User: The target is a winged helix DNA-binding protein from Solirubrobacterales, and the binder is an 84-residue minibinder.

Target sequence: MLDDAVRASAVPDGLQAVDAEALVALAGFASGRRIEDLRGALALSQPGGAHLVSRLERAGLARRARDPDDGRGVLVHLTPAGRRAAERIVDARGAAIRELVGPLSDAEQRTLLRVLDRVLHEQTTGRLHARRICRMCDPDACGHPDRCPVTRRADEIEGATGIQR
Starting binder: MIKKILKKIGKVMMSDFPSDDDLLKIYKDFEKKLDEIDDSADNLINLLLEFIKKMESVKEKKGLSKSSLFSGLSFIKEISQQLQ

Predicted structure:
């Protein structure tokens, strides 16, 4: 199954599939953000989020830090080892996707792109949601900001000014 | 061949709840309709959007987590663009 192959790829020893999702999020949209943001994106309870971050810390992949702008806030950062683990996960997922879509004809690939462009545009609900959608994307490759359907929708809803695109 | 990819996308949307009868029924209906329509982009878009709406509505009614599918879709789009 596409999801199973993508999620299972390059999971570090002793970690769960949800931990791999956390690493990817921390490498992107959740980088240097609060534990609450991370656990919300992963649909985890407060204890579940805390346990996940502790697992990553024990594995040397992440660390907690105090929010310099809010003394009560706890931020989560990847270590260099955590960033490398996240990169391996994203690379393995990209390889699996290339195997899936590579056999498509040029016409089929154009149709797929049109389908994905429209669906992503329609399903984007705001700029924070757009950050989560694009967490694995390279801005240079995806056409951000002008050709990205996710950014276009976020701009339509919230304008081009405001929280970073 | 594109229909096979769209079926896999649909399965990802229910993969966190693989035993839920309501979500499985929605997926099976999507799979059948997908086999029956032609491959025009408009038909595929409309069918996929209808399927997503039904899946998310049931998840919301049951208090289930919403899909994280769209980051995967965005990544598939990026990879597909690179292959052209």
């Amino acid at each position: 199954m596409l999801d199973d192959a993508v999620r299972a790829s390059a999971v570090p020893d002793g970690l769960q599939a949800v931990d791999a999702e956390a690493l990817v999020a921390l490498a992107g949209f959740a980088s240097g953000r609060r534990i609450e943001d991370l656990r919300g994106a992963l649909a985890l309870s407060q204890p579940g989020g805390a346990h996940l971050v502790s697992r990553l810390e024990r594995a040397g992949l992440a660390r907690r830090a105090r929010d310099p702008d809010d003394g009560r806030g706890v931020l989560v950062h990847l270590t260099p080892a955590g960033r490398r683990a996240a990169e391996r996960i994203v690379d393995a997922r990209g390889a699996a996707i290339r195997e899936l879509v590579g056999p498509l004809s040029d016409a089929e690939q154009r149709t797929l792109l049109r389908v994905l462009d429209r669906v992503l545009h329609e399903q984007t609900t705001g700029r924070l949601h757009a950050r989560r959608i694009c967490r694995m994307c390279d801005p240079d490759a995806c056409g951000h900001p002008d050709r990205c359907p996710v950014t276009r929708r976020a701009d339509e809803i919230e304008g081009a000014t405001g929280i970073q695109r | 061949m594109i229909k096979k990819i769209l079926k896999k996308i649909g399965k990802v949307m229910m993969s966190d709840f693989p035993s839920d009868d309501d979500l499985l029924k929605i997926y099976k209906d999507f799979e059948k309709k997908l086999d029956e329509i032609d491959d025009s982009a408009d038909n595929l878009i409309n069918l996929l959007l209808e399927f997503i709406k039904k899946m998310e509505s049931v998840k919301e009614k049951k208090g289930l987590s919403k899909s994280s599918l769209f980051s995967g879709l965005s990544f598939i789009k990026e990879i597909s663009q690179q292959l052209q």

Every structure and binding effect discussed here is computed, not measured, and could be wrong. The starting binder is the first template. Round one is Ile45Leu + Phe75Tyr. Is the result weaker or stronger?

Reply: Weaker, by a wide predicted margin, so the template stays as it is. Ile45, on helix 3, packs against the target's Val115 and Arg118. Phe75, on helix 4, sits among the target's Val90, Arg93, Gly94, Ile97 and Met136. The double variant has no reliable modelled pose, so its new contacts can't be read. Tyrosine's added hydroxyl may suit that mostly nonpolar site poorly, but the two replacements can't be separated.

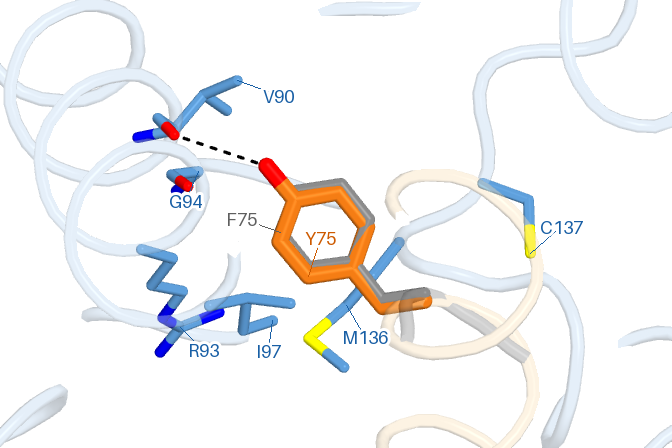
Phe75Tyr, with the old side chain in gray, the new one in orange and target residues including Arg93, Ile97 and Met136 in blue. Here and below, any dashes link polar atoms that lie close in one sampled model; the text goes by what most predictions agree on, which may be fewer bonds.

User: On the same template, give a verdict on Ile2Met + Leu73Ile + Lys77Arg: tighter, looser, or same binding?

Reply: Looser, according to the prediction; none of the three is kept. Met2, on helix 1, still packs on the target's Thr111 and Leu112 and adds Glu108. Ile73, on helix 4, keeps Leu116 and Leu120. Arg77 even gains a salt bridge with the target's Asp117 and side-chain hydrogen bonds to the backbone of Cys142 and Arg147. Elsewhere, binder residues Ala41 and Leu44 lose their contacts with the target's Arg114 and Val115. Those losses may matter, but the contacts don't settle why the trio falls short.

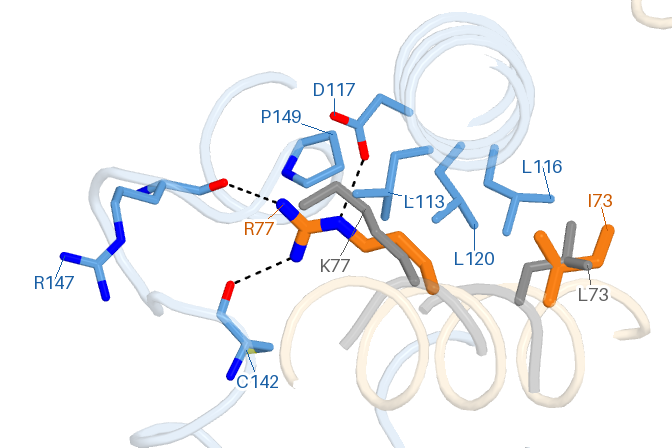
Lys77Arg and Leu73Ile, near the target's Leu116, Asp117, Leu120 and Cys142.

User: For the Ile76Met + Glu78Tyr variant, which way does predicted binding move?

Reply: Upward: binding is predicted to improve, and both replacements enter the template. Both positions are on helix 4. Ile76 touches the target's Ile97 and Leu116; Met76 reaches Leu116, Val119 and Leu120 instead. Glu78 packs on Cys137 and Ala141, with a hydrogen bond to the backbone of Asp138. Tyr78 packs on Arg93, Met136 and Cys137 and hydrogen-bonds to Arg93 and to the backbone of Met136. Methionine's long, flexible side chain plausibly suits the greasy surface, but the pose also shifts, and the two effects aren't separated.

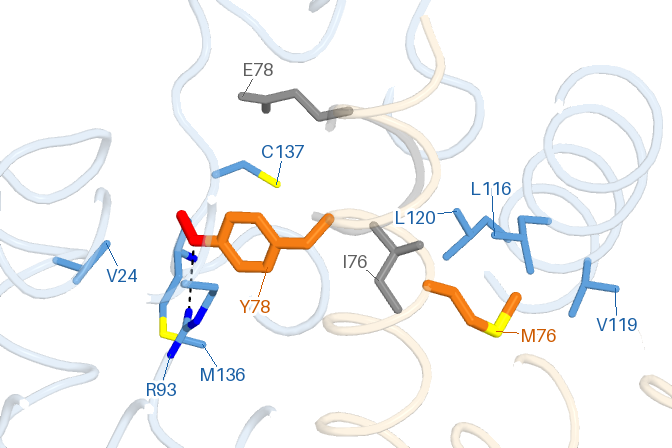
Glu78Tyr and Ile76Met, with the old binder laid onto the new pose, near the target's Arg93, Leu116, Leu120 and Met136.

User: Leu6Gln + Asp39Met + Phe70Trp on this new template: keep or toss, binding-wise?

Reply: Toss; binding is predicted to worsen greatly. Leu6, on helix 1, makes only marginal contact with the target's Leu112 and Leu116, and Gln6 makes none that lasts. Met39, in a loop, gains Leu100. On helix 4, Trp70 hydrogen-bonds to the target's His129 and still packs on it and Arg132, but loses Ile133. The pose shifts too, and binder Met1 lets go of Pro103 and Leu104. Tryptophan's extra bulk may be hard to fit, though any of the three could be responsible.

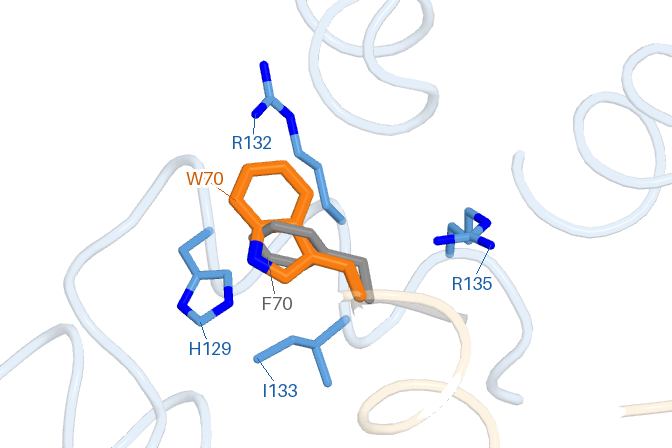
Phe70Trp, near the target's His129, Arg132, Ile133 and Arg135.

User: Now imagine a binder that differs from the template only by Ile5Leu + Ala41Tyr + Gln81Lys. How would its affinity compare?

Reply: Lower than the template's, on prediction, so the template is unchanged. Ile5, on helix 1, packs on the target's Leu100, Leu104 and Leu112; Leu5 keeps only Leu100. Tyr41, on helix 3, holds Arg114 and adds Val115, while Lys81, on helix 4, keeps Ala141 and Cys142. The thinner packing at position 5 is a likely contributor, not a proven cause.

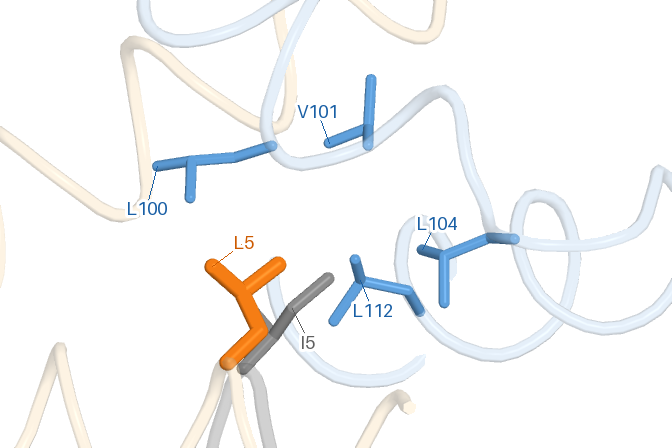
Ile5Leu, near the target's Leu100, Val101, Leu104 and Leu112.

User: Is the Asp39Leu + Ser71Ala + Leu83Ala variant worse at binding than the template?

Reply: Yes, worse, as predicted, and it is set aside. Leu83, near the end of helix 4, packs on the target's Val101, Gln109, Leu112 and Leu113; Ala83 only grazes Gln109. Positions 39 and 71 have little contact with the target before or after. Cutting a large nonpolar side chain down to a methyl probably costs buried surface here, although the trio was only modelled together.

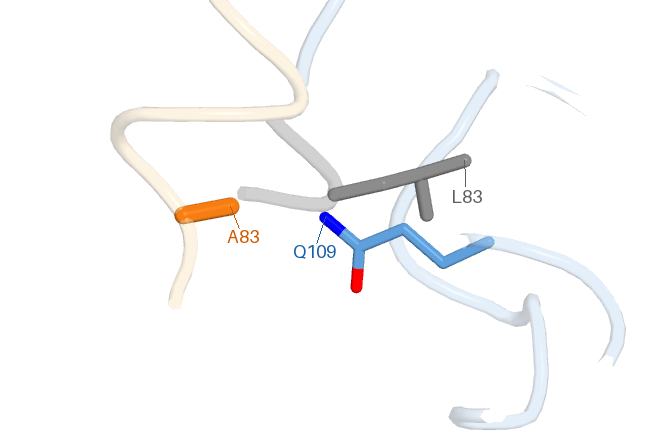
Leu83Ala, with the old binder laid onto the new pose, near the target's Gln109.

User: Weaker or stronger: the template with Ile5Val + Leu49Met + Ile79Gln?

Reply: Weaker, the prediction says; the template stands. Val5 keeps Ile5's three target leucines, and Met49, on helix 3, keeps Val119, Glu122 and Gln123. The clearer change is on helix 4: Ile79 packs on Ile97, Leu100 and Leu116, whereas Gln79 packs on Gly94 and Ile97 and hydrogen-bonds to Arg98. A polar side chain may be a poor trade at a nonpolar spot, but the pose also shifts.

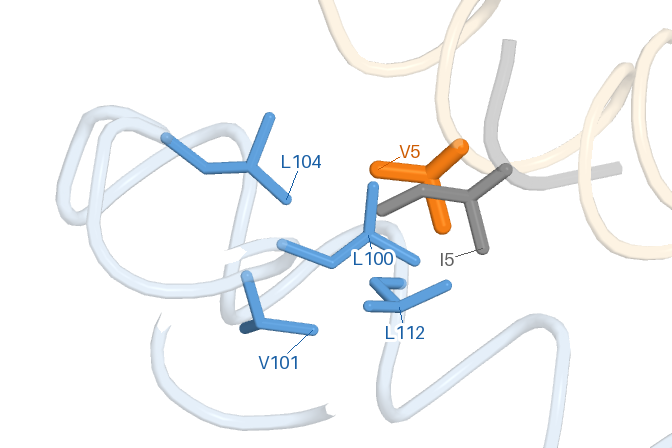
Ile5Val, near the target's Leu100, Val101, Leu104 and Leu112.

User: Verdict on Ser15Lys + Lys59Ala + Tyr78Glu: tighter, looser, or same binding?

Reply: Tighter, by prediction, and all three join the template. Ser15, on helix 1, has no steady target contact; Lys15 forms a salt bridge with the target's Asp4. Position 59, on helix 3, touches nothing on the target either way. Glu78 gives up Tyr78's hydrogen bonds for a salt bridge with Arg93, packing on Ile97 and Met136. Opposite charges now meet at two places, a plausible reason for the gain, though no single replacement is isolated. Position 78 is back to its starting residue, now beside Met76.

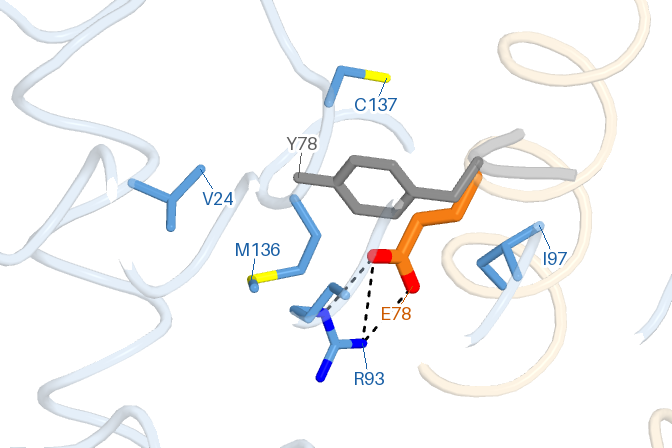
Tyr78Glu, near the target's Arg93, Ile97, Met136 and Cys137.

User: For Ser74Glu + Gln82Phe on the updated template, which direction?

Reply: Downward: binding is predicted to deteriorate badly, and neither is adopted. Both sit on helix 4. Ser74's side chain hydrogen-bonds to the backbone of the target's Ile133; Glu74 makes a salt bridge with Arg135 instead. Gln82 packs on Ile97 and hydrogen-bonds to Arg98, while Phe82 packs on Ile97, Arg98 and Val101. Nearby, binder Glu78 loses its packing on Ile97 and Met136. The new contacts look reasonable by themselves, so they don't explain so large a drop.

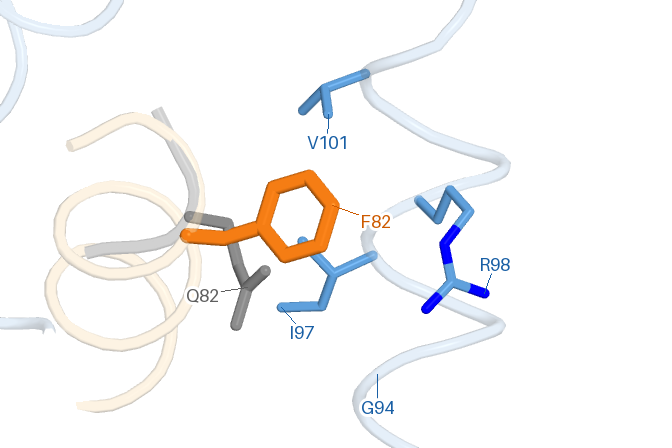
Gln82Phe, near the target's Gly94, Ile97, Arg98 and Val101.

User: Lys15Ser + Ala59Ile + Phe70Tyr: keep or toss?

Reply: Toss; predicted binding worsens. Ser15 gives up the salt bridge with the target's Asp4, and Ile59 still touches nothing there. Tyr70 keeps Phe70's packing on His129, Arg132 and Ile133 and adds a hydrogen bond to His129. Losing the charge pair at position 15 is one plausible cost; the extra hydrogen bond evidently doesn't make up for the whole set.

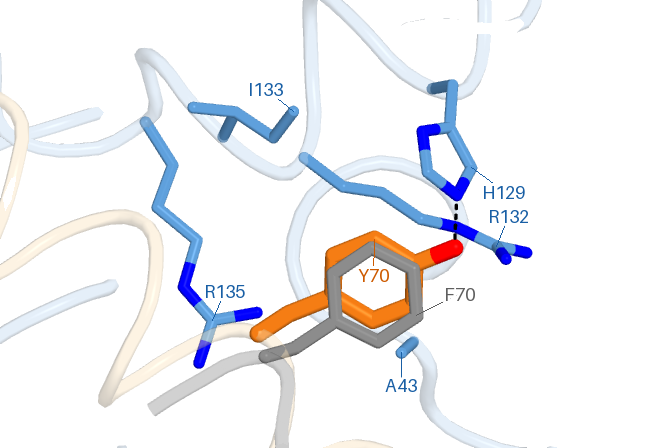
Phe70Tyr, near the target's His129, Arg132, Ile133 and Arg135.

User: How would affinity compare if the template changed only by Glu56Gln + Phe70Asn + Gln81Lys?

Reply: Much lower than the template's, in the prediction, so nothing carries over. Gln56, on helix 3, gains a hydrogen bond to the target's Gln123. Asn70 hydrogen-bonds to His129 but loses all of Phe70's packing. Lys81 drops Gln81's contacts with Cys137, Ala141 and Cys142 and its hydrogen bond to the backbone of Asp138. Replacing a large aromatic ring with a small polar group likely hurts, but Lys81 may share the blame.

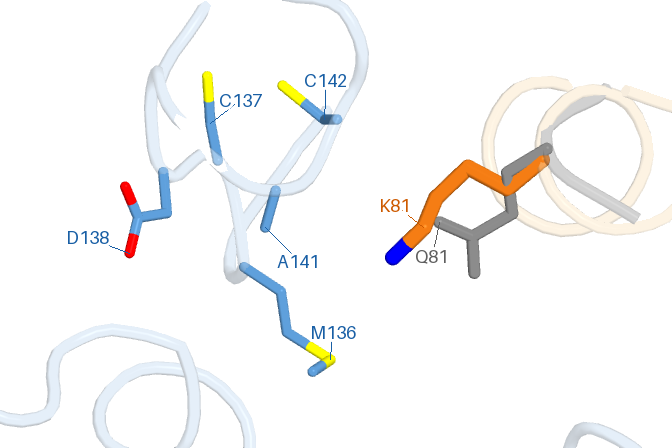
Gln81Lys, near the target's Met136, Cys137, Asp138, Ala141 and Cys142.

User: Is the Ile2Phe + Gln81Lys variant worse than the template?

Reply: Yes, worse by prediction; the template holds. Phe2 trades the target's Leu112 for Leu104, keeping Glu108 and Thr111. Lys81 retains only Cys142 and again loses the hydrogen bond to Asp138's backbone. That lost bond is a reasonable suspect, but Phe2 changes at the same time.

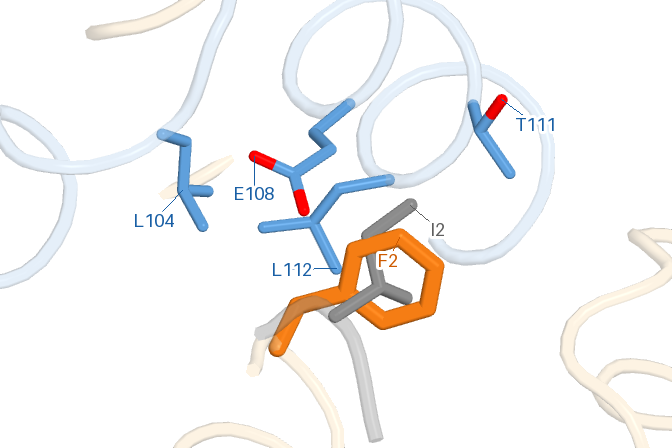
Ile2Phe, near the target's Leu104, Glu108, Thr111 and Leu112.

User: Weaker or stronger: the template with Leu73Met + Ser80Leu?

Reply: Weaker, and predicted to be far so; both are dropped. Leu73 packs on the target's Leu120, Gln123 and Ile133; Met73 moves to Leu116, Val119 and Leu120. Ser80 hydrogen-bonds to Asp117, while Leu80 packs on Val101, Gln109, Leu112 and Leu113. The pose shifts, and binder Lys15 loses its salt bridge with Asp4. Added greasy contact apparently doesn't offset the disruption.

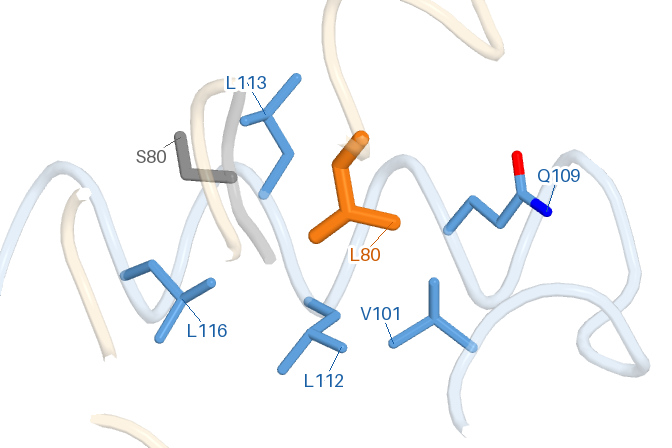
Ser80Leu, with the old binder laid onto the new pose, near the target's Val101, Gln109, Leu112 and Leu113.

User: Verdict on Phe75Lys + Gln84Glu: tighter, looser, or same?

Reply: Looser, by a large predicted margin, so the template is kept. Phe75 now packs on the target's Leu2 and Ile97. Lys75 swaps that for a salt bridge with Asp3 and sits near the like-charged Arg93. In the end loop, Glu84 loses Gln84's firm packing on Leu113, and Lys15's salt bridge with Asp4 goes too. Putting a positive charge in a nonpolar, Arg93-lined site is probably unfavorable.

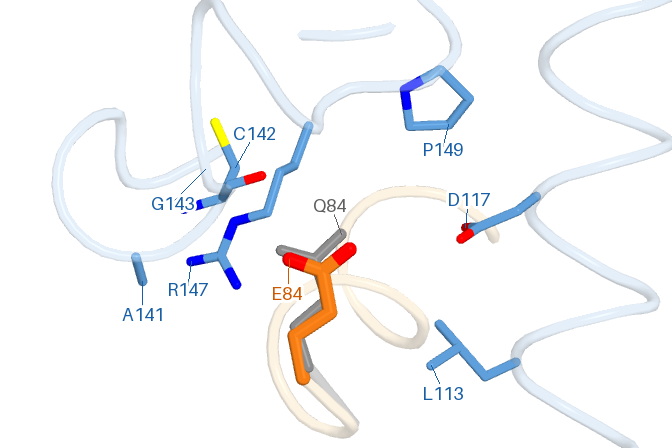
Gln84Glu, near the target's Leu113, Ala141, Cys142 and Arg147.

User: And Phe75Leu + Ser80Lys: which direction?

Reply: Downward, on prediction; the template is unchanged. Leu75 still packs on the target's Leu2 and Ile97, and Lys80 turns Ser80's hydrogen bond to Asp117 into a salt bridge. Yet Lys15 loses its own salt bridge with Asp4. Leucine lacks phenylalanine's aromatic ring, which may matter, but the contacts leave the cause open.

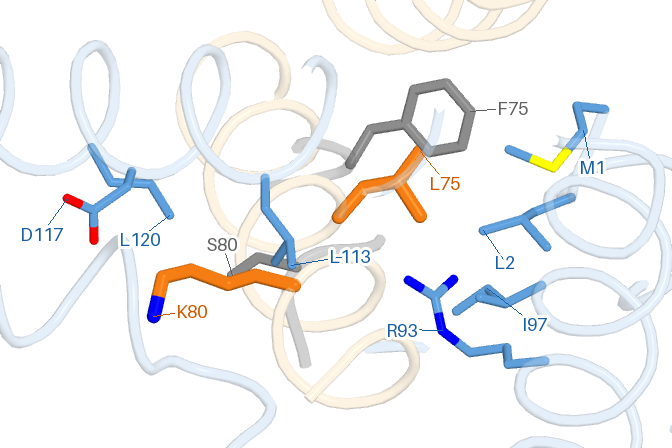
Ser80Lys and Phe75Leu, near the target's Leu2, Ile97, Leu113 and Asp117.

User: Which design is best overall, and what does this target want from a binder?

Reply: The best is the template from the Ser15Lys + Lys59Ala + Tyr78Glu round. It differs from the start by Ser15Lys, Lys59Ala and Ile76Met, and is predicted to bind far better.

Final binder: MIKKILKKIGKVMMKDFPSDDDLLKIYKDFEKKLDEIDDSADNLINLLLEFIKKMESVAEKKGLSKSSLFSGLSFMKEISQQLQ

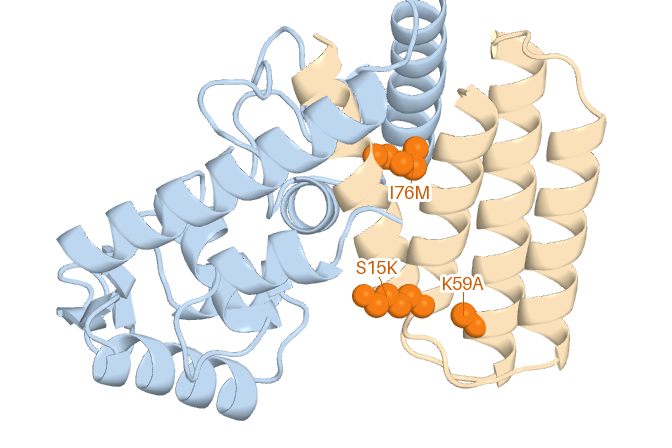
The whole final complex, with the target in pale blue, the binder in pale orange and the side chains that differ from the start as orange spheres.

The predictions favor a nonpolar core on three helices. Ile2 and Ile5 cover the target's Leu100, Leu104 and Leu112; Leu44, Ile45, Leu48 and Leu49 line Val115 and Val119; Leu73, Met76, Ile79 and Leu83 fill in from helix 4. Phe70 and Phe75 look best left as phenylalanine: every substitute tried came out worse, though always alongside other changes.

Around that core, polar groups with definite partners are favored: Lys15 with Asp4, Glu78 with Arg93, Ser80 with Asp117, and Gln81 with Asp138's backbone. Position 78 is less settled, since tyrosine also appeared in an improved combination.

What to avoid, with the same caution about combined changes, is shrinking Leu83, putting polar or charged groups at 70, 75 or 79, and placing lysine at 81, which was in a losing set each time. A new salt bridge or hydrogen bond is no guarantee: several losing variants gained one.